Q: What surface does this nanobody cover on its target, a helix-turn-helix domain protein from Thiocapsa?

Target: MNRELSRSEQIGQRLTSTRIRNGWSIEELALHTNGTISKSRISNFEAGLRRPDIEIAEILATTFGDVSAAWLLKLEKSPDSSAQRPKDEPTKIAGQGSVRGFL

Starting binder: EVQLQASGGGLVQAGGSLRLSCAASRSLGENTPMGWYRQAPGKQRELVASIKGVKRIAYPDSVKGRFAISRDNAENTVYLQMNSLKPEDTAVYYCNTTDSDFNEFWGQGTQVTVSS

Structure prediction before any mutation:
Amino acid sequence: MNRELSRSEQIGQRLTSTRIRNGWSIEELALHTNGTISKSRISNFEAGLRRPDIEIAEILATTFGDVSAAWLLKLEKSPDSSAQRPKDEPTKIAGQGSVRGFL
Amino acid sequence: EVQLQASGGGLVQAGGSLRLSCAASRSLGENTPMGWYRQAPGKQRELVASIKGVKRIAYPDSVKGRFAISRDNAENTVYLQMNSLKPEDTAVYYCNTTDSDFNEFWGQGTQVTVSS
């Protein structure tokens, strides 16, 4: 409730929110990476137990197609540097999504 | 709310083909993800095909090259073409989707049995 999230947990929330916005389960996301990122790794990234490295973040961003790797890693405030959203939709989604609701 | 109806299962000889259909009760939007899963008795359910939009298609290695997912948005229907069927493809096949409010919907299963 009043605990600050670690950087890794904040990255995980962005990943969860983006996956849910795409309508994918963790299994579906893993499949769309052609299996290069397993379900268990995605689950660990979303929980903040591990942090994606640059290559993993690039694979995820390419798989989603609507966010940048830099945004996923909390290096940018805007989720897509090539297609700026008019309002902060990813921030709104992140504030709406439950930390534990990333099925 | 969405209701999904999976159909097209049956008994087929190994090497044969079947086409499954999953009809949605309303338009789902072009970018709505759709998936096919299967579950054999005593086994965990596994994802065998996923489609989002017209180009975001993925399969596990176990069915890649044999199964093809497609969608017909005019008919609100997703298909799974299954070719070169093997006895290990025997399972109940389910379709699912997730709506814009992140609710999951599952079709009733359709049995696929592949005999040697």

A: A mostly helical patch. The binder's CDR2 meets target Trp24, Leu31 and His32, its CDR3 lies against target Ile20, Arg21 and Gly23, and its framework reaches target Glu27 and Glu28. Every structure and effect described here is a computer prediction, with nothing measured.

Q: With that binder as the parent sequence, assess whether S50P+I57P+Y59M damages binding.

A: It does; predicted binding suffers. Binder Ser50 hydrogen-bonds to target His32 in the parent, while the other two positions only graze the target. This design has no reliable pose, perhaps because it loses that hydroxyl and two prolines constrain CDR2.

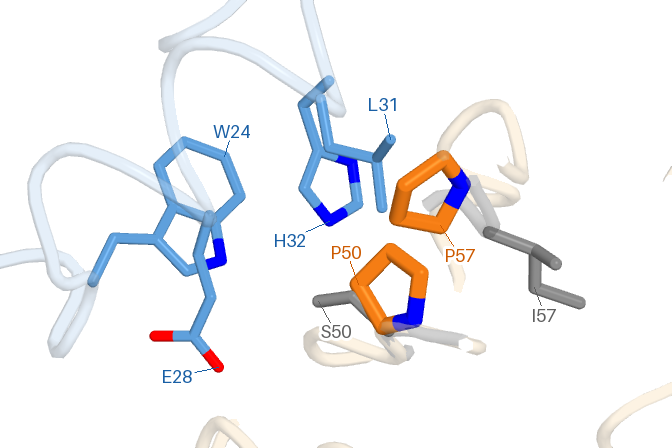
S50P+I57P on the parent's pose near target Leu31 and His32, with old side chains gray, new ones orange and target residues blue. In every panel, a dashed line is a polar contact in that particular model; some don't hold up in repeat predictions, and the text doesn't count them.

Q: Estimate whether R56N+T98L improves, impairs or maintains binding.

A: It is predicted to impair it. In the parent, binder Arg56 hydrogen-bonds to the backbone of target Thr63 and Phe64, and binder Thr98 rests on target Gly23. Asparagine may fall short of that backbone, but the design's placement is too uncertain to tell.

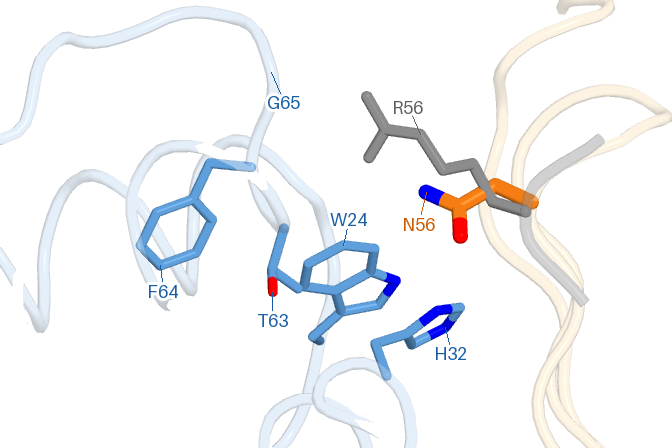
R56N near target His32, Thr63 and Phe64.

Q: What's the binding outcome of P33V+R56Q+F102Y?

A: No meaningful predicted shift, so the parent stays. Binder Val33 keeps contact with target Gly23 and adds Trp24. Binder Gln56 bonds to target Thr63 and touches Trp24, but loses the Phe64 bond. Binder Tyr102 covers target Ile20 and Arg21 as phenylalanine does, so the interface changes little.

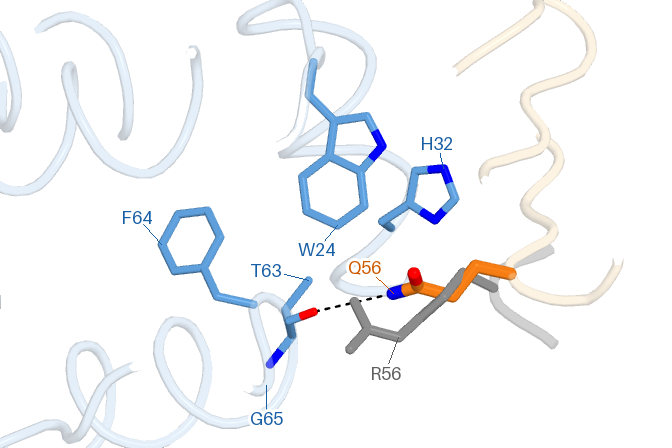
R56Q near target Trp24, Thr63 and Phe64.

Q: Does K55L+R56S+E104K sacrifice binding strength?

A: No, predicted strength improves, and this becomes the parent sequence. Binder Ser56 bonds to target His32 in place of the arginine's backbone partners, binder Lys104 gains a bond to the backbone of target Gly23, and position 55 still lacks steady contact. The pose moves, adding hydrogen bonds from binder Tyr37 to target Glu28 and binder Ser50 to target Trp24, while binder Leu47 leaves target Glu27. No single edit can take the credit.

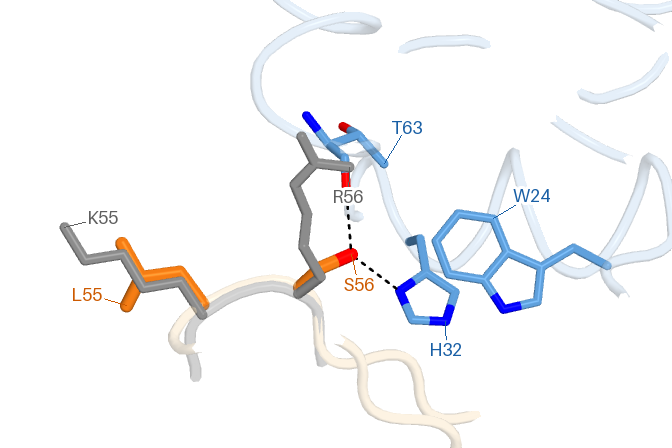
R56S+K55L near target Trp24, His32 and Thr63, with the old binder laid onto the new pose.

Q: Is S50A+F102W likely to hurt the interaction?

A: Yes, it is predicted to hurt badly, leaving no dependable pose. Alanine lacks the hydroxyl with which binder Ser50 can bond to target Trp24 and His32. Tryptophan may also be too bulky where binder Phe102 meets target Arg21.

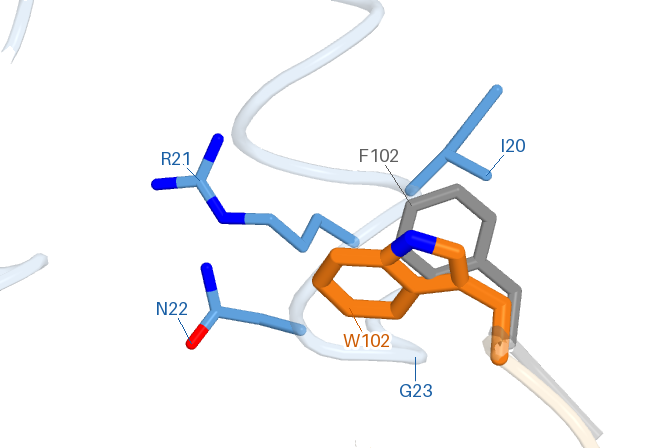
F102W on the parent's pose, near target Ile20 and Arg21.

Q: How does binding shift, if at all, with K52T+A58S?

A: Sharply downward in the prediction, and the binder cannot be placed reliably. The parent's Lys52 lies against target Trp24, hydrogen-bonds to Asn22 and the Phe64 backbone, and forms a salt bridge with Asp66. Threonine has neither its reach nor its charge. Serine adds polarity where binder Ala58 sits against target Leu31 and His32.

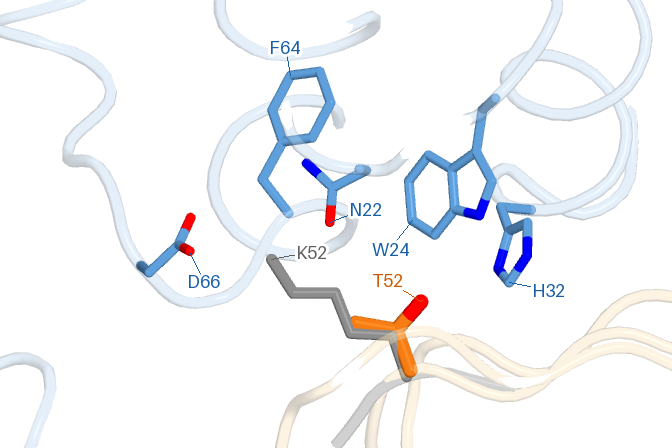
K52T on the parent's pose, near target Asn22, Trp24, Phe64 and Asp66.

Q: Assess whether I51R+K52D damages binding.

A: It does; modelled binding suffers greatly, with no clear pose. Aspartate replaces the positive partner of target Asp66 with a like charge, which probably repels it. Binder Ile51 only brushes target His32, so the arginine's part is unclear.

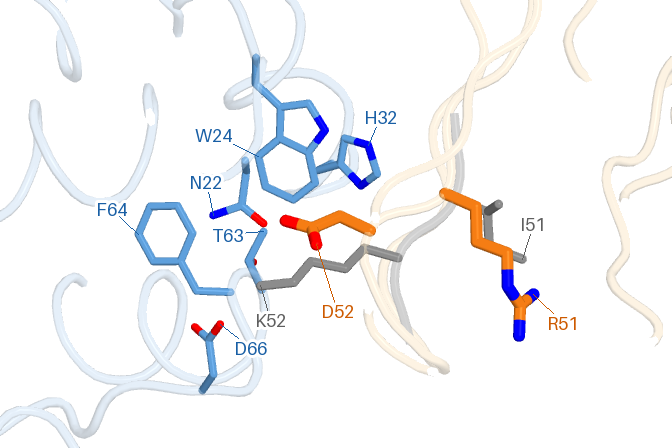
K52D+I51R on the parent's pose, near target Asn22, His32 and Asp66.

Q: Estimate whether S50D+K52L improves, impairs or maintains binding.

A: It is expected to impair it severely, and no trustworthy pose emerges. Leucine offers hydrocarbon but cannot make the polar bonds of binder Lys52. Aspartate puts a charge where binder Ser50 meets target Trp24 and His32, possibly too near the target's acidic Glu28.

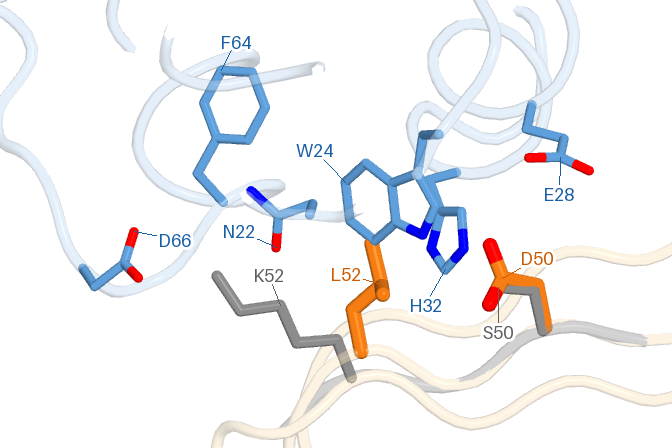
K52L+S50D on the parent's pose, near target Trp24, Glu28, His32 and Asp66.

Q: What's the binding outcome of P33A+I51L+Y59F?

A: A predicted reduction. Binder Pro33 presses against target Asn22, whereas alanine, in a shifted pose, only skims that region, which may explain the loss. Binder positions 51 and 59 graze target His32 and Leu31, respectively, both before and after.

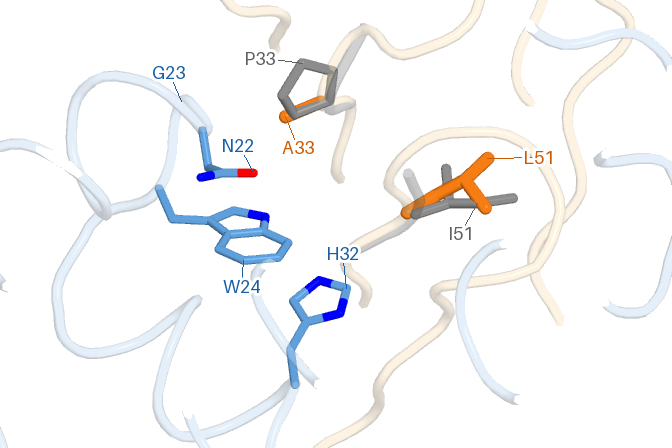
P33A+I51L near target Asn22, Trp24 and His32, with the old binder laid onto the new pose.

Q: Does V54A+T98I sacrifice binding strength?

A: No, computed strength improves, making this the parent sequence. The pose shifts, and binder Ile98 rests on target Asn22, where threonine touches both Asn22 and Gly23. Binder position 54 has no steady contact either way. These contacts don't explain the gain.

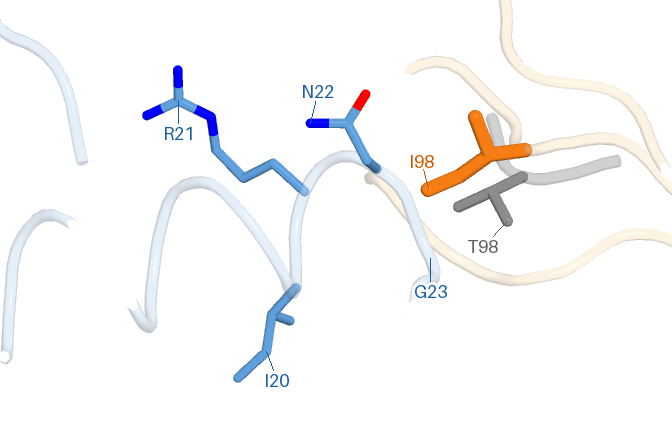
T98I near target Asn22 and Gly23.

Q: Is P33F+I57F likely to hurt the interaction?

A: Yes, the predicted harm is large, and the pose becomes uncertain. Binder Pro33 fits against target Asn22, and binder Ile57 lightly touches target Leu31, His32 and Asn34. An aromatic ring may crowd either site.

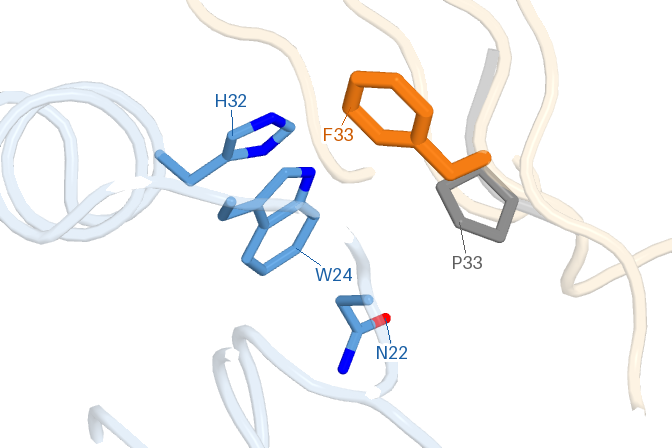
P33F on the parent's pose, near target Asn22 and Trp24.

Q: How does binding shift, if at all, with P33S+S50L?

A: Predicted binding shifts far downward, without a convincing pose. Leucine cannot reproduce the hydrogen bond from binder Ser50 to target His32, and serine at 33 probably offers target Asn22 less surface than proline does.

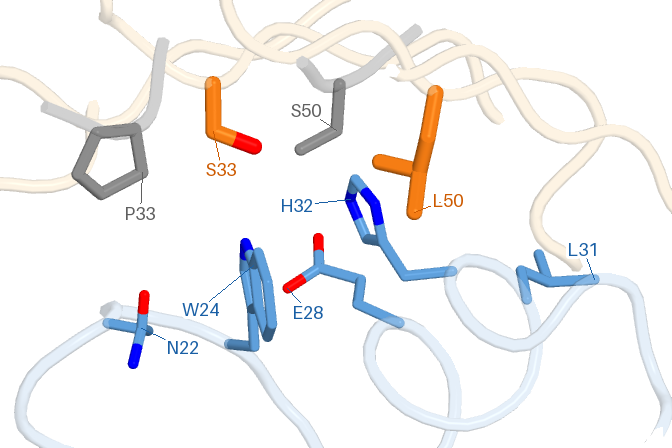
S50L+P33S near target Asn22, Trp24 and His32.

Q: Assess whether S50I+Y59F+F102W damages binding.

A: It does; predicted binding suffers heavily, and the placement is unresolved. Isoleucine removes a hydroxyl partner of target His32, and tryptophan adds bulk beside target Arg21. Binder Tyr59 hardly reaches target Leu31, so its edit seems a less likely cause.

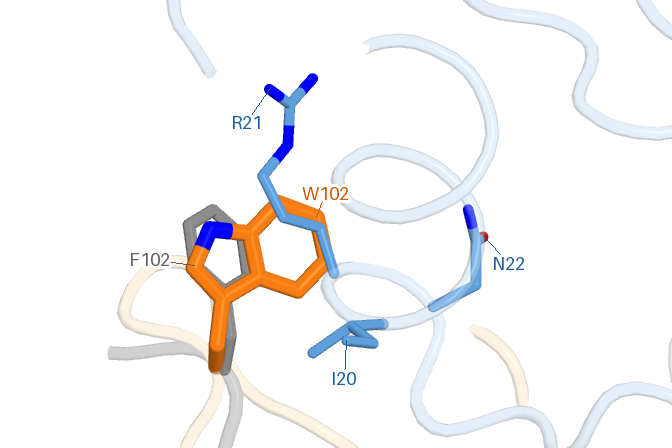
F102W on the parent's pose, near target Ile20, Arg21 and Asn22.

Q: Estimate whether G53T+F102S improves, impairs or maintains binding.

A: It is predicted to improve it, and this becomes the parent sequence. Binder Ser102 keeps phenylalanine's contact with target Arg21 and adds a hydrogen bond to its backbone. Binder Thr53 brushes target Glu89 and Ile93, where glycine has no steady contact. As the pose moves, binder Ile51 meets target Ile93, binder Leu55 meets target Thr62, and the backbone of binder Ser56 bonds to target His32, though some packing against target Glu28 goes. Either edit could be responsible.

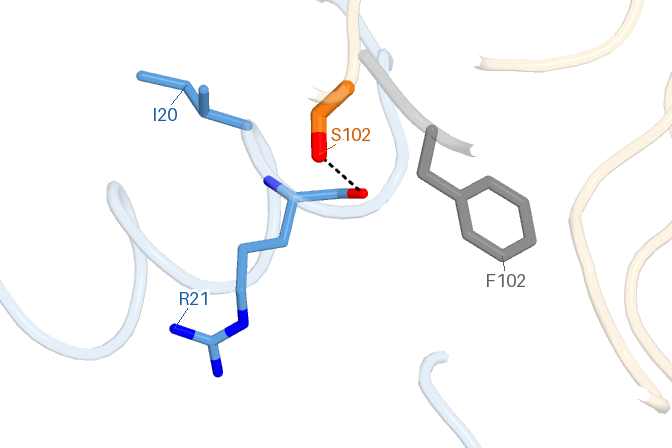
F102S near target Ile20 and Arg21.

Q: What's the binding outcome of A54G+L55F+S102K?

A: A large predicted reduction. Glycine loses the contact of binder Ala54 with target Ile93, phenylalanine meets target Thr62 more loosely than leucine, and lysine gives up serine's bond to target Arg21. The shifted pose also breaks a backbone bond between binder Asn73 and target Thr91, and a salt bridge between binder Lys104 and target Glu28.

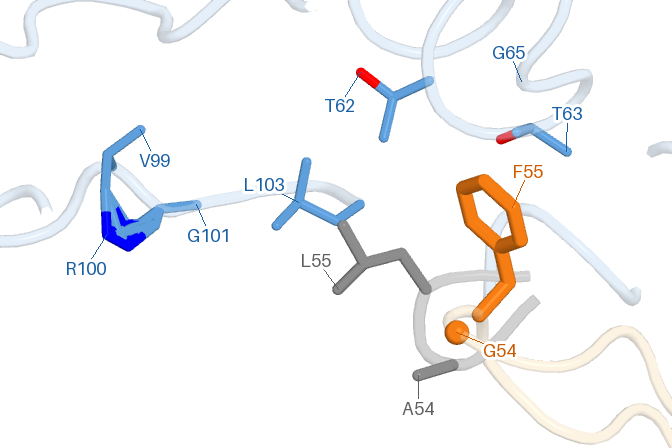
L55F+A54G near target Thr62, Thr63 and Val99.

Q: Does T53I+A58H+Y59I sacrifice binding strength?

A: Yes, much predicted strength is sacrificed, and no pose is dependable. Histidine may be too large where binder Ala58 meets target Leu31 and His32. The other edits replace binder Tyr59, which lies on target Gly95, and the binder's lightly engaged Thr53.

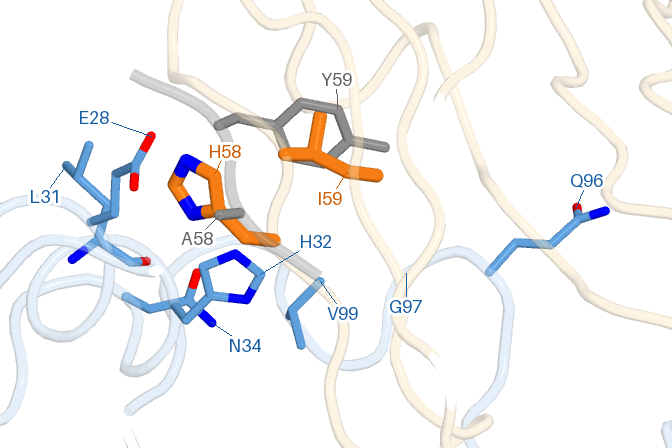
A58H+Y59I on the parent's pose, near target Leu31, His32 and Asn34.

Q: Which design is best overall?

A: The one carrying G53T+V54A+K55L+R56S+T98I+F102S+E104K. It is predicted to bind far better than the start, with a confidently modelled interface.

Final binder: EVQLQASGGGLVQAGGSLRLSCAASRSLGENTPMGWYRQAPGKQRELVASIKTALSIAYPDSVKGRFAISRDNAENTVYLQMNSLKPEDTAVYYCNTIDSDSNKFWGQGTQVTVSS

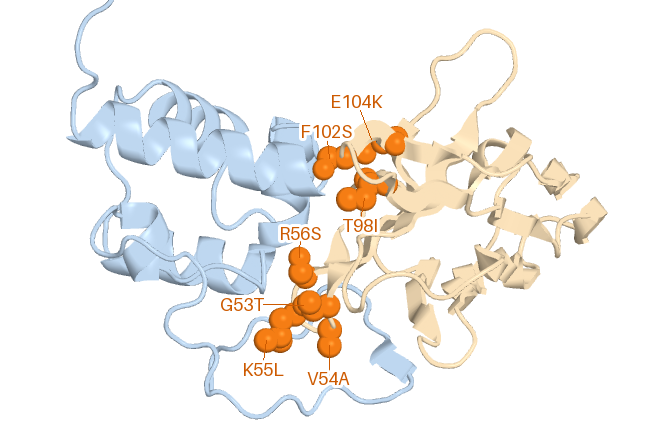
The whole final complex, with the target pale blue, the binder pale orange and side chains that differ from the start as orange spheres.

Q: What does this target want from a binder?

A: The predictions favor a CDR2 with small hydroxyl side chains at 50 and 56 for target His32, a long, positive Lys52 for target Asn22, Trp24, Phe64 and Asp66, and a compact Ala58 against target Leu31. They also favor aliphatic contacts: binder Ile51 and Ala54 on target Ile93, binder Leu55 on target Thr62, and binder Pro33 and Ile98 on target Asn22.

In CDR3, the favored Ser102 and Lys104 bond to the backbone of target Arg21 and Gly23, and the lysine joins binder Tyr37 in engaging target Glu28. The binder's framework residues Ile69, Arg71 and Asn73 pair backbone to backbone with target Gly95, Ile93 and Thr91.

The predictions disfavor designs that replace binder Ser50, Lys52 or Ala58, or that put tryptophan or lysine at 102. Valine appears tolerated at binder position 33, while designs with alanine, serine or phenylalanine there fare worse. Because every design combines edits, each preference at a single position remains an inference.